# Design review: a helical minibinder against an endonuclease/exonuclease/phosphatase domain-containing protein

The target is an endonuclease/exonuclease/phosphatase domain-containing protein from Desulfuromonadales; the sequence shown may be one domain of it.

Target sequence: MISIRLMTYNINGCRGNDGVCDPQRIADIIEDQAPDIVALQHVNASRDVDHLNLLAEKLGMRSYGHSREDANAFLSYYPLSGVREYSLGKDGVCQKADLDKDGQKIHIFNVRLTTRAAERREQIKTLLGPELLSSRDICCPVLLLGDFADNWIGAGNLTLKFMLQGAGRPSFWGGTFPAHFPVFNRDRAYVQGEVRILDSKVIRSKRCRQAALHLPLILTVRMADPRIYLRQKEPIKAARPMEVAHS

Starting binder, a 92-residue minibinder and the first parent sequence: DDYFDYYDDDDEDDDPEERRRKRRYNRRLFRKVLRYFKRNEKLAAKLSKADRQKVARVKHLARRYLFGDRIDKASAFKTFRVLRRKIRRLRQ

In silico complex, binder last:
Amino acid sequence: MISIRLMTYNINGCRGNDGVCDPQRIADIIEDQAPDIVALQHVNASRDVDHLNLLAEKLGMRSYGHSREDANAFLSYYPLSGVREYSLGKDGVCQKADLDKDGQKIHIFNVRLTTRAAERREQIKTLLGPELLSSRDICCPVLLLGDFADNWIGAGNLTLKFMLQGAGRPSFWGGTFPAHFPVFNRDRAYVQGEVRILDSKVIRSKRCRQAALHLPLILTVRMADPRIYLRQKEPIKAARPMEVAHS
Amino acid sequence: DDYFDYYDDDDEDDDPEERRRKRRYNRRLFRKVLRYFKRNEKLAAKLSKADRQKVARVKHLARRYLFGDRIDKASAFKTFRVLRRKIRRLRQ
Repeated sequence: MISIRLMTYNINGCRGNDGVCDPQRIADIIEDQAPDIVALQHVNASRDVDHLNLLAEKLGMRSYGHSREDANAFLSYYPLSGVREYSLGKDGVCQKADLDKDGQKIHIFNVRLTTRAAERREQIKTLLGPELLSSRDICCPVLLLGDFADNWIGAGNLTLKFMLQGAGRPSFWGGTFPAHFPVFNRDRAYVQGEVRILDSKVIRSKRCRQAALHLPLILTVRMADPRIYLRQKEPIKAARPMEVAHS
Repeated sequence: DDYFDYYDDDDEDDDPEERRRKRRYNRRLFRKVLRYFKRNEKLAAKLSKADRQKVARVKHLARRYLFGDRIDKASAFKTFRVLRRKIRRLRQ
């Protein structure tokens, strides 16, 4: 069974509701949830602080993104390819990456949209347009995730659900923002093609409510299973390296 | 020193009770792996960058297993044993 565990997390430059900038607690939150891939928004607090590299070092993950203020980025235990950043206009950003997991390919889009409704509508048009989601380069399933800035009943969510094939079972009950009183579902995910969201969960621990202004959203995503009539690739019998007498 | 030997809990020929027993044992083993790295956090920080990345990978796999996912247990424990030896040498 091929599944991928992803996190989307707007980390506010690692500054929490307590006013403290503490990358270590962000790293601890990520580590404890064991995502394979993390889509980050608002990674760095300033040009002089490279929180992306610091998080990558603490987590032992590969990083993809720039160290500029307000950057989107990926952290991943899997190698990602084709990583590019696109402006959506104003402060809107989309970062695209490609994952190939055992022959199963997926496009992953990490977005951050503006809080201003008129500009956000234009950003969604650009996102759905010929350079991104309507591009001829889209040749495999799509996972779109990040900070969409509006609530789940907003026009942006309705447009994206209409244009994208089944986002799976929506799991946006209970908001992600603000972290200390989460009534808004700003952080969301959508899918297109032969990919499914098997589970989604907002992490509402006391630590998460304090560590950033958004709560992290965790997804378990199943990619289309390859033909498995060749499933026996390794010597299964070698999995018993020695006898053990423990209690 | 503890042995970190595991069972093959993916054998479809095992009945459900046997699979559950093997998984319960393996879960305890992966918890021991995570506790080992926590107890030796300062020493592990002195490892090379490549070895620190391997520590992170083993911890990640341990957590994925505890979440109920299938992992390559043989690779995880082989890597863990190498890292444990390197950490022991730093303790001297």

Every structure and every binding outcome below is computed by a model; none has been measured.

## Helix 2 against R5, the acidic residues and A34

Trial 1 combines three substitutions in the binder: D5->I, R64->Q and F67->Y. D5 sits in a loop and only grazes the target's E243. R64, on helix 2, forms a salt bridge with target D36 and lies against R5 and A34. F67, also on helix 2, rests on target R5, Q33 and A34. What this set does, basically, is reduce predicted binding, so the parent sequence stays. The modelled pose shifts. Q64 still hydrogen-bonds to D36 and to the backbone of A34, while Y67 keeps R5 and Q33, loses A34 and hydrogen-bonds to the backbone of D32. One likely contributor is the lost charge at position 64, since neutral glutamine cannot form a salt bridge with D36.

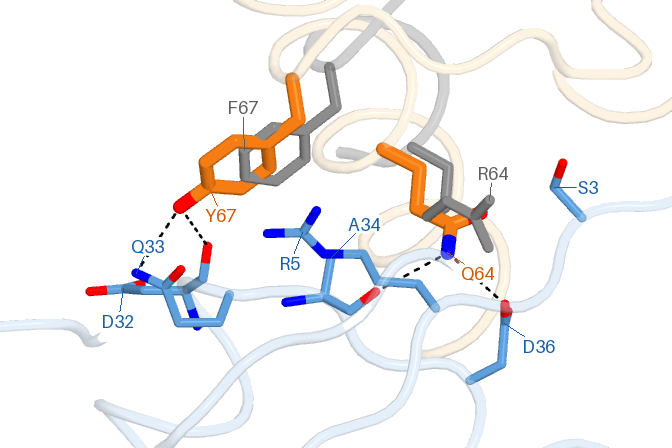
Binder substitutions R64->Q and F67->Y, old side chains in gray and new ones in orange, with target residues S3, R5, D32, Q33, A34 and D36 in blue. The close-ups each come from a single predicted structure, whose polar contacts are dashed; the text follows the consensus of the predictions, so the two can differ.

Trial 2 makes R63->Q, R64->E and R70->Q. In the parent sequence, R63 forms salt bridges with target E31 and D32 and lies against both and A34; R64 pairs with D36. R70, in a loop, has no steady contact. Predicted binding after the three substitutions is far weaker, and the parent sequence is kept. The model gives no reliable arrangement for the variant, so its new contacts cannot be read. Charge offers a plausible reason: two arginines facing acidic target residues are gone, and E64 would place a negative charge near D36.

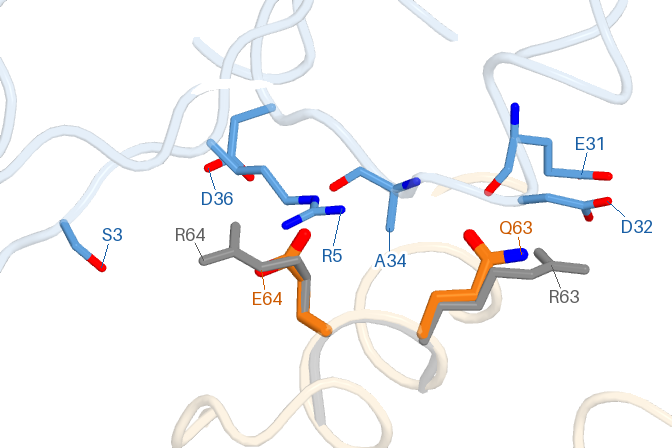
Binder substitutions R63->Q and R64->E, laid onto the earlier pose, with target residues S3, R5, E31, D32, A34 and D36.

In trial 3 a change is made to the binder: R57->Y with F67->E, both on helix 2. R57 lightly brushes target Y77 and Y78, and F67 covers R5, Q33 and A34. The predicted outcome for binding is a large decline, and the parent sequence does not change. Again the variant has no trustworthy pose. E67 swaps a greasy ring for a charged chain, which probably suits the small, nonpolar A34 poorly, though the two substitutions cannot be separated.

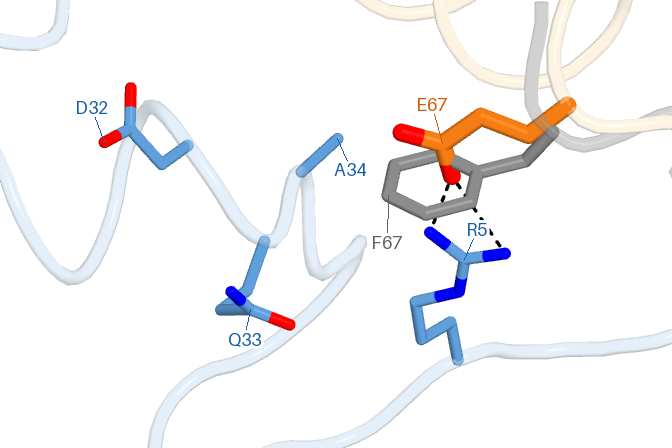
Binder substitution F67->E, with target residues R5, D32, Q33 and A34.

## The Q33–A34 contact and its neighbors

Trial 4 puts L66->I and F67->M on the binder. L66 has no steady contact with the target; F67 is the ring resting on R5, Q33 and A34. The result is predicted binding up vs. the parent sequence, by a plain margin, and both substitutions are carried forward. The pose shifts, I66 still touches nothing steadily, and M67 keeps Q33 and A34 while giving up R5. A flexible, unbranched nonpolar chain may settle against these two residues more easily than a rigid ring, but L66->I came along and its share is unknown.

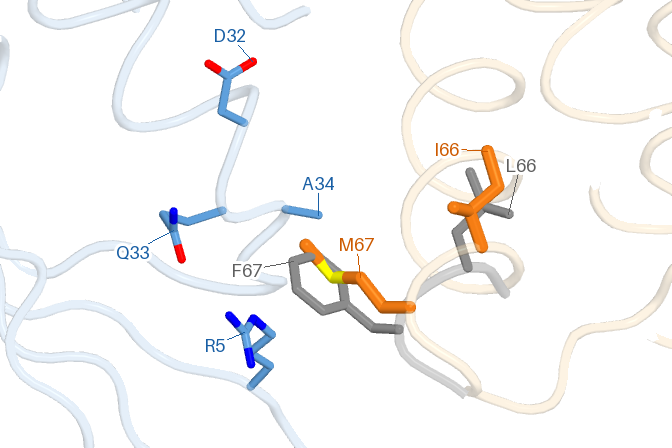
Binder substitutions L66->I and F67->M, with target residues R5, D32, Q33 and A34.

Here Q53->A, L61->Q and S75->G are examined together as trial 5. Q53 and L61 are on helix 2 and S75 is on helix 3; none has a steady contact with the target. Predicted binding is enhanced by the set, again plainly, and all three join the parent sequence. At the edited positions little happens: A53 just reaches target G60, and the other two still touch nothing. The notable gain is at binder H60, whose side chain now hydrogen-bonds to the backbone of A34 and P35. That may account for the improvement, but nothing shows which substitution brings it about.

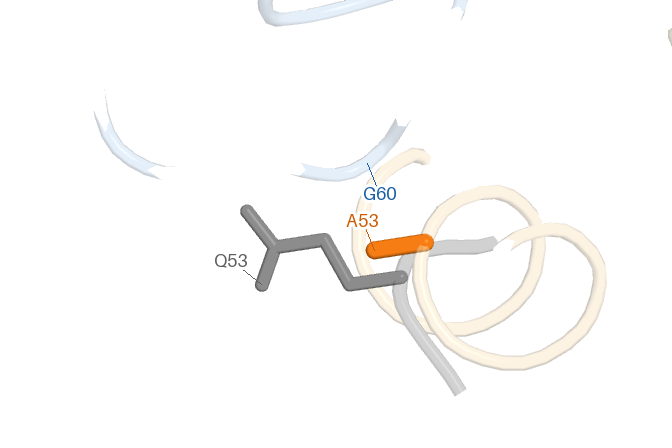
Binder substitution Q53->A, with target residue G60.

Trial 6 changes R64->H and M67->Y. R64 forms its salt bridge with target D36 and lies against A34 and R5, although its positive charge is also close to that of R5. M67 rests on Q33 and A34. What the pair does, basically, is reduce predicted binding by a large margin, so the parent sequence stands. The new contacts look respectable: H64 hydrogen-bonds to D36 and to the backbone of A34, and Y67 keeps Q33 and A34 and adds a hydrogen bond to the backbone of D32. The salt bridge with D36 is missing, however, and this may matter more than the polar contacts gained.

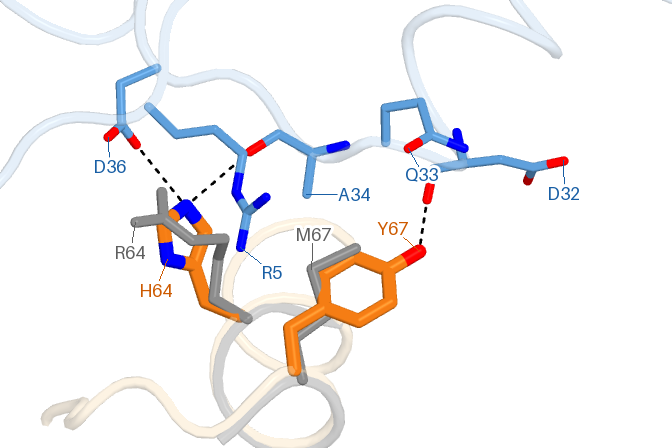
Binder substitutions R64->H and M67->Y, with target residues R5, D32, Q33, A34 and D36.

## From the outer positions to Y77 and G60

Trial 7 makes D5->E in a loop, K54->A on helix 2 and L90->A on helix 3. None of the three old residues has a steady contact with the target. Predicted binding after these substitutions is weaker, and the parent sequence is retained. The new residues touch nothing steadily either, and binder R52 even gains a salt bridge with target E57. The contacts do not explain this decline.

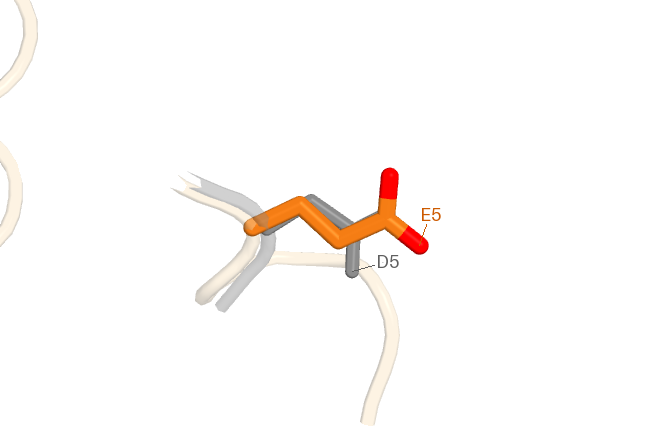
Binder substitution D5->E, with no target residue close enough to be drawn.

In trial 8 a change is made to the binder: R57->F, M67->R and A76->V. R57 lies against target Y77, M67 against Q33 and A34, and A76, on helix 3, touches nothing steadily. The predicted outcome for binding is a large decline, and nothing is carried forward. The pose shifts. F57 reaches both Y77 and Y78, and R67 bonds to Q33 and the backbone of D32 but loses A34 and sits near the like charge of R5. Elsewhere, H60 loses its backbone hydrogen bonds and K59 its salt bridge with E31. Repulsion between R67 and target R5 is one likely factor among several.

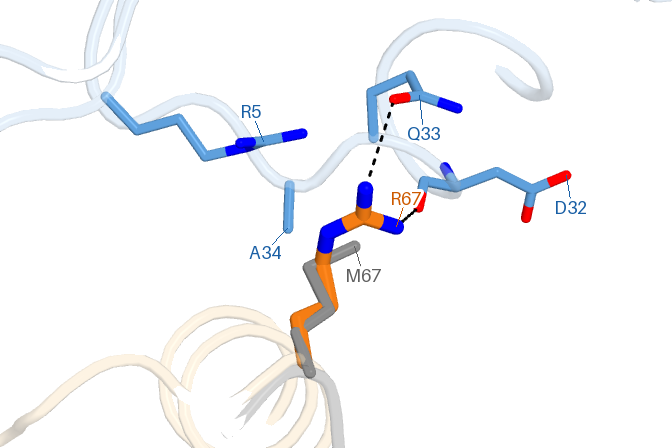
Binder substitution M67->R, with target residues R5, D32, Q33 and A34.

Trial 9 puts R57->K and R64->Q on the binder. R57 lies against target Y77; R64 pairs with D36 and covers A34 and R5. The result is predicted binding far down vs. the parent sequence, which is unchanged. K57 still lies against Y77, and Q64 hydrogen-bonds to D36 and the backbone of A34. H60 loses its hydrogen bonds to the backbone of A34 and P35, and R63 no longer rests on D32. With the contact at position 57 preserved, the lost charge pairing at position 64 is the likelier weakness, though this is not isolated.

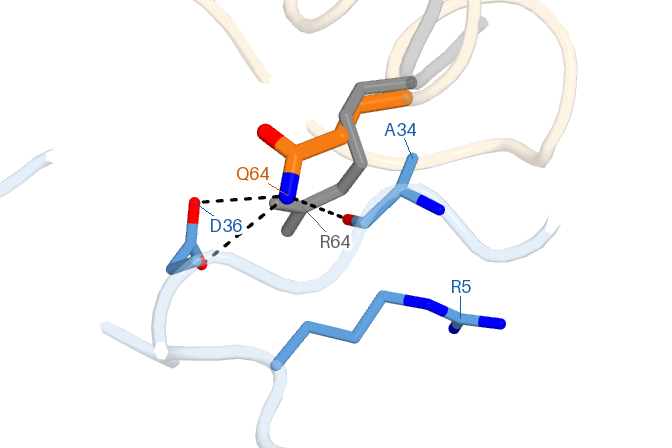
Binder substitution R64->Q, with target residues R5, A34 and D36.

Here A56->L and R63->Q are examined as trial 10. A56 lightly meets target K58, L59, G60 and Y77, while R63 forms salt bridges with E31 and D32 and lies against both and A34. Predicted binding is strongly diminished by the pair, and the parent sequence remains. L56 does rest more firmly on L59 and G60. Q63 keeps A34 and hydrogen-bonds to the backbone of E31, but both salt bridges are gone. The added nonpolar contact apparently does not make up for that lost charge.

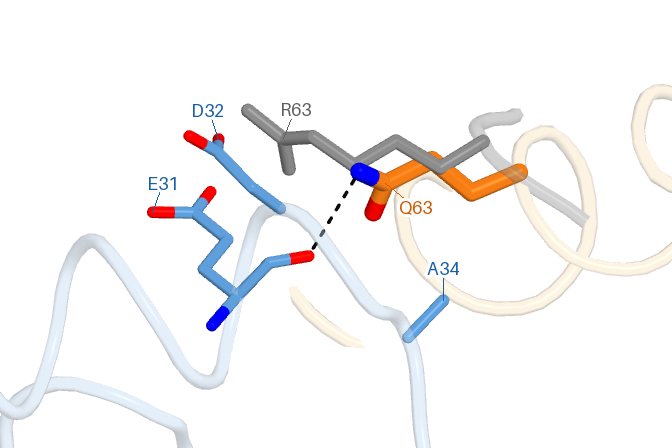
Binder substitution R63->Q, with target residues E31, D32 and A34.

## The A34–D36 loop and the helix that faces it

Trial 11 makes H60->E and R64->V. H60 hydrogen-bonds to the backbone of target A34 and P35 and rests on A34 and Y77; R64 pairs with D36. What the two do, basically, is reduce predicted binding by a large margin, and the parent sequence is kept. No dependable pose emerges. Both changes plausibly hurt near D36: E60 brings in a negative charge, and V64 removes a positive one.

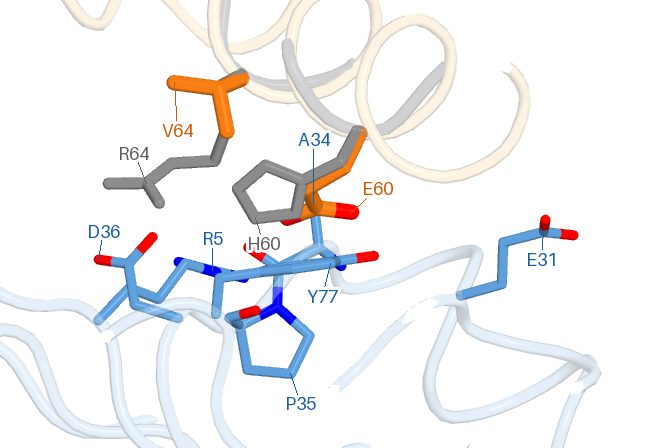
Binder substitutions H60->E and R64->V, laid onto the earlier pose, with target residues R5, E31, A34, P35, D36 and Y77.

Trial 12 changes Y25->Q, Y36->W and E41->K, all on helix 1 and all without steady target contact. Predicted binding after these substitutions is about the same, and the parent sequence is left as it is. The new residues also make no steady contact. The pose shifts and R63 loses its salt bridge with D32, a loss that has no visible effect on the prediction here.

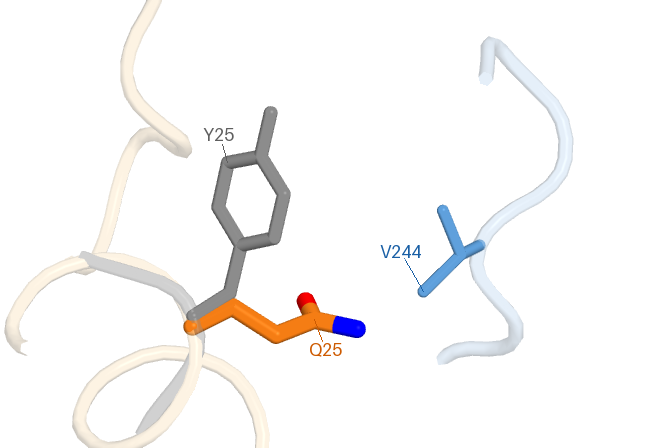
Binder substitution Y25->Q, the old binder laid onto the new pose, with target residue V244.

In trial 13 a change is made to the binder: H60->I and M67->Y. H60 holds the backbone of target A34 and P35 and touches Y77; M67 rests on Q33 and A34. The predicted outcome for binding is a large decline, so neither is adopted. The variant's pose is too uncertain to read. I60 is nonpolar and its side chain cannot form the hydrogen bonds that H60 makes, which is a likely part of the loss.

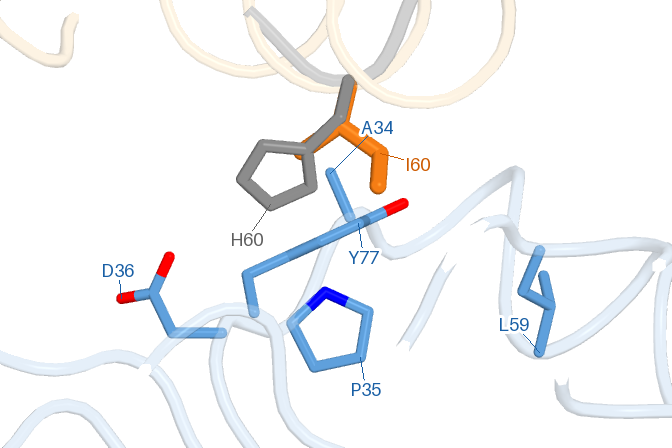
Binder substitution H60->I, laid onto the earlier pose, with target residues A34, P35, D36, L59 and Y77.

Trial 14 puts R63->W and R64->Q on the binder. These neighboring arginines pair with target E31 and D32 and with D36, respectively. The result is predicted binding far down vs. the parent sequence, which stays in place. No reliable pose is available. The likely problem is that two positive charges facing acidic residues disappear together, and the bulk of tryptophan does not replace them.

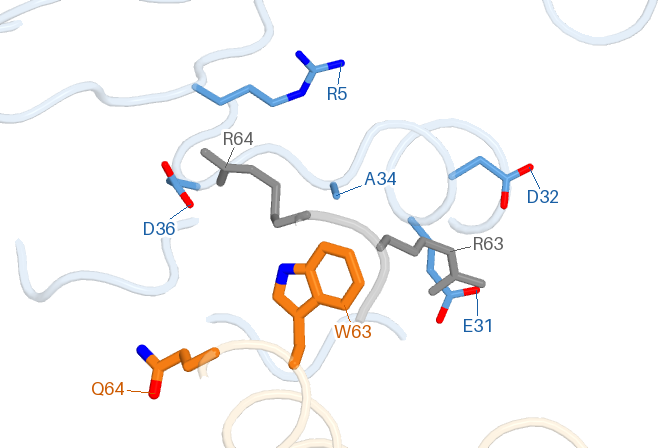
Binder substitutions R63->W and R64->Q, laid onto the earlier pose, with target residues R5, E31, D32, A34 and D36.

Here A53->G and R57->M are examined as trial 15. A53 just reaches target G60, and R57 lies against Y77. Predicted binding is plainly diminished by the pair, and the parent sequence is unchanged. G53 loses its slight contact, while M57 still lies against Y77. H60 again loses its hydrogen bonds to the backbone of A34 and P35, and R63 its contact with D32. Glycine tends to loosen a helix, which may disturb these neighbors, but R57->M could contribute as well.

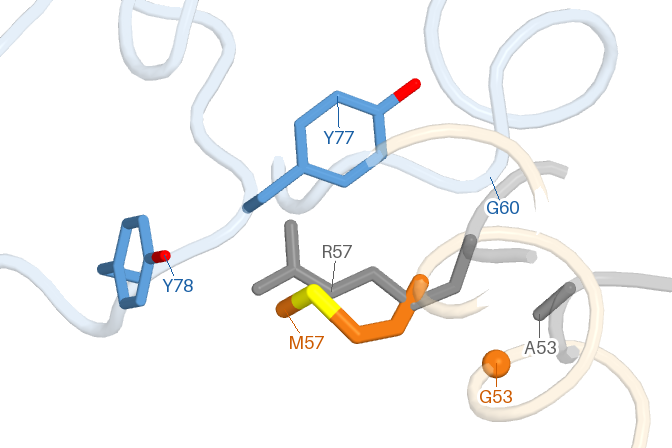
Binder substitutions A53->G and R57->M, with target residues G60, Y77 and Y78.

Trial 16 makes K59->R, R64->M and M67->V. K59 forms a salt bridge with target E31, R64 pairs with D36, and M67 rests on Q33 and A34. What the set does, basically, is reduce predicted binding by a large margin, and the parent sequence holds. The model settles on no clear pose. K59->R keeps its positive charge, so the charge lost at position 64 is a more likely cause, perhaps together with the shorter side chain at position 67.

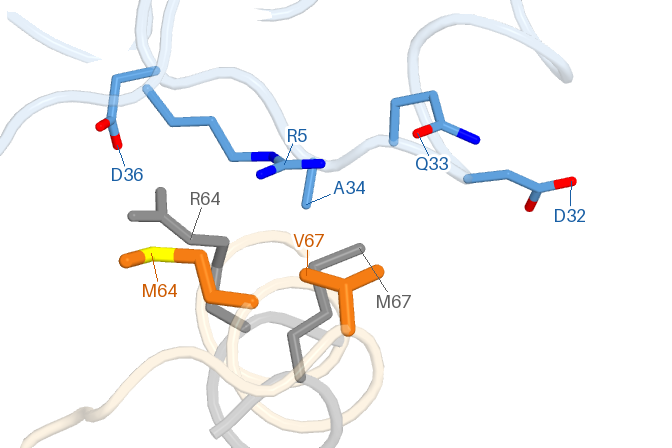
Binder substitutions R64->M and M67->V, with target residues R5, D32, Q33, A34 and D36.

The best design overall is therefore the parent sequence left by trial 5, carrying Q53->A, L61->Q, L66->I, F67->M and S75->G. It is predicted to bind far better than the starting binder.

Final binder: DDYFDYYDDDDEDDDPEERRRKRRYNRRLFRKVLRYFKRNEKLAAKLSKADRAKVARVKHQARRYIMGDRIDKAGAFKTFRVLRRKIRRLRQ

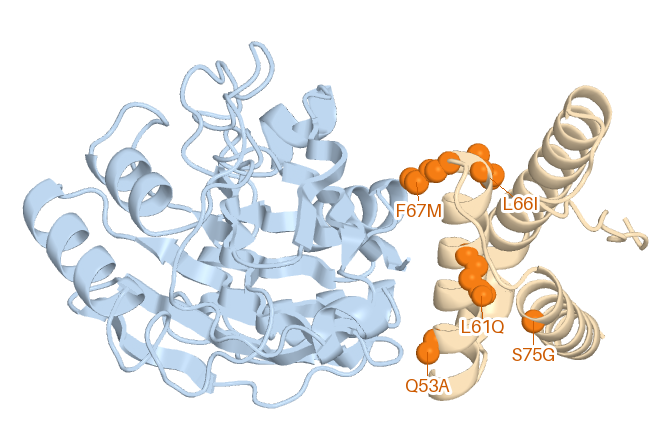
The whole final complex, target in pale blue and binder in pale orange, with the side chains that differ from the starting design as orange spheres.

## What this target wants from a binder

The predictions favor one helix, the binder's helix 2, laid along the target's E31–D36 stretch and reaching Y77.

Positive charge matters most clearly at binder positions 63 and 64, which face target E31 and D32 and target D36. Every trial that replaces either arginine is predicted to do worse, even when glutamine or histidine keeps some hydrogen bonds. Each of those trials carried other substitutions, so the cost of a single change is not known. K59, paired with E31, fits the same pattern but is tested only once, in company.

Position 60 favors histidine, which hydrogen-bonds to the backbone of A34 and P35 and rests on Y77. Glutamate and isoleucine both appear in far weaker variants, and several other declines coincide with the loss of those bonds.

Position 67 favors a flexible nonpolar chain against Q33 and A34. Methionine arrives with a gain, while tyrosine, glutamate, arginine and valine all appear in declines, never alone. At position 57, arginine against Y77 is the safe choice: tyrosine, phenylalanine, lysine and methionine all come with losses, even where contact with Y77 survives.

The predictions advise against negative charge facing D36, a second positive charge crowding R5 without an acidic partner, and trading a salt bridge for extra nonpolar contact. Positions away from the target are not automatically free: some changes there accompany a gain, some a loss and some nothing, for reasons the contacts do not show.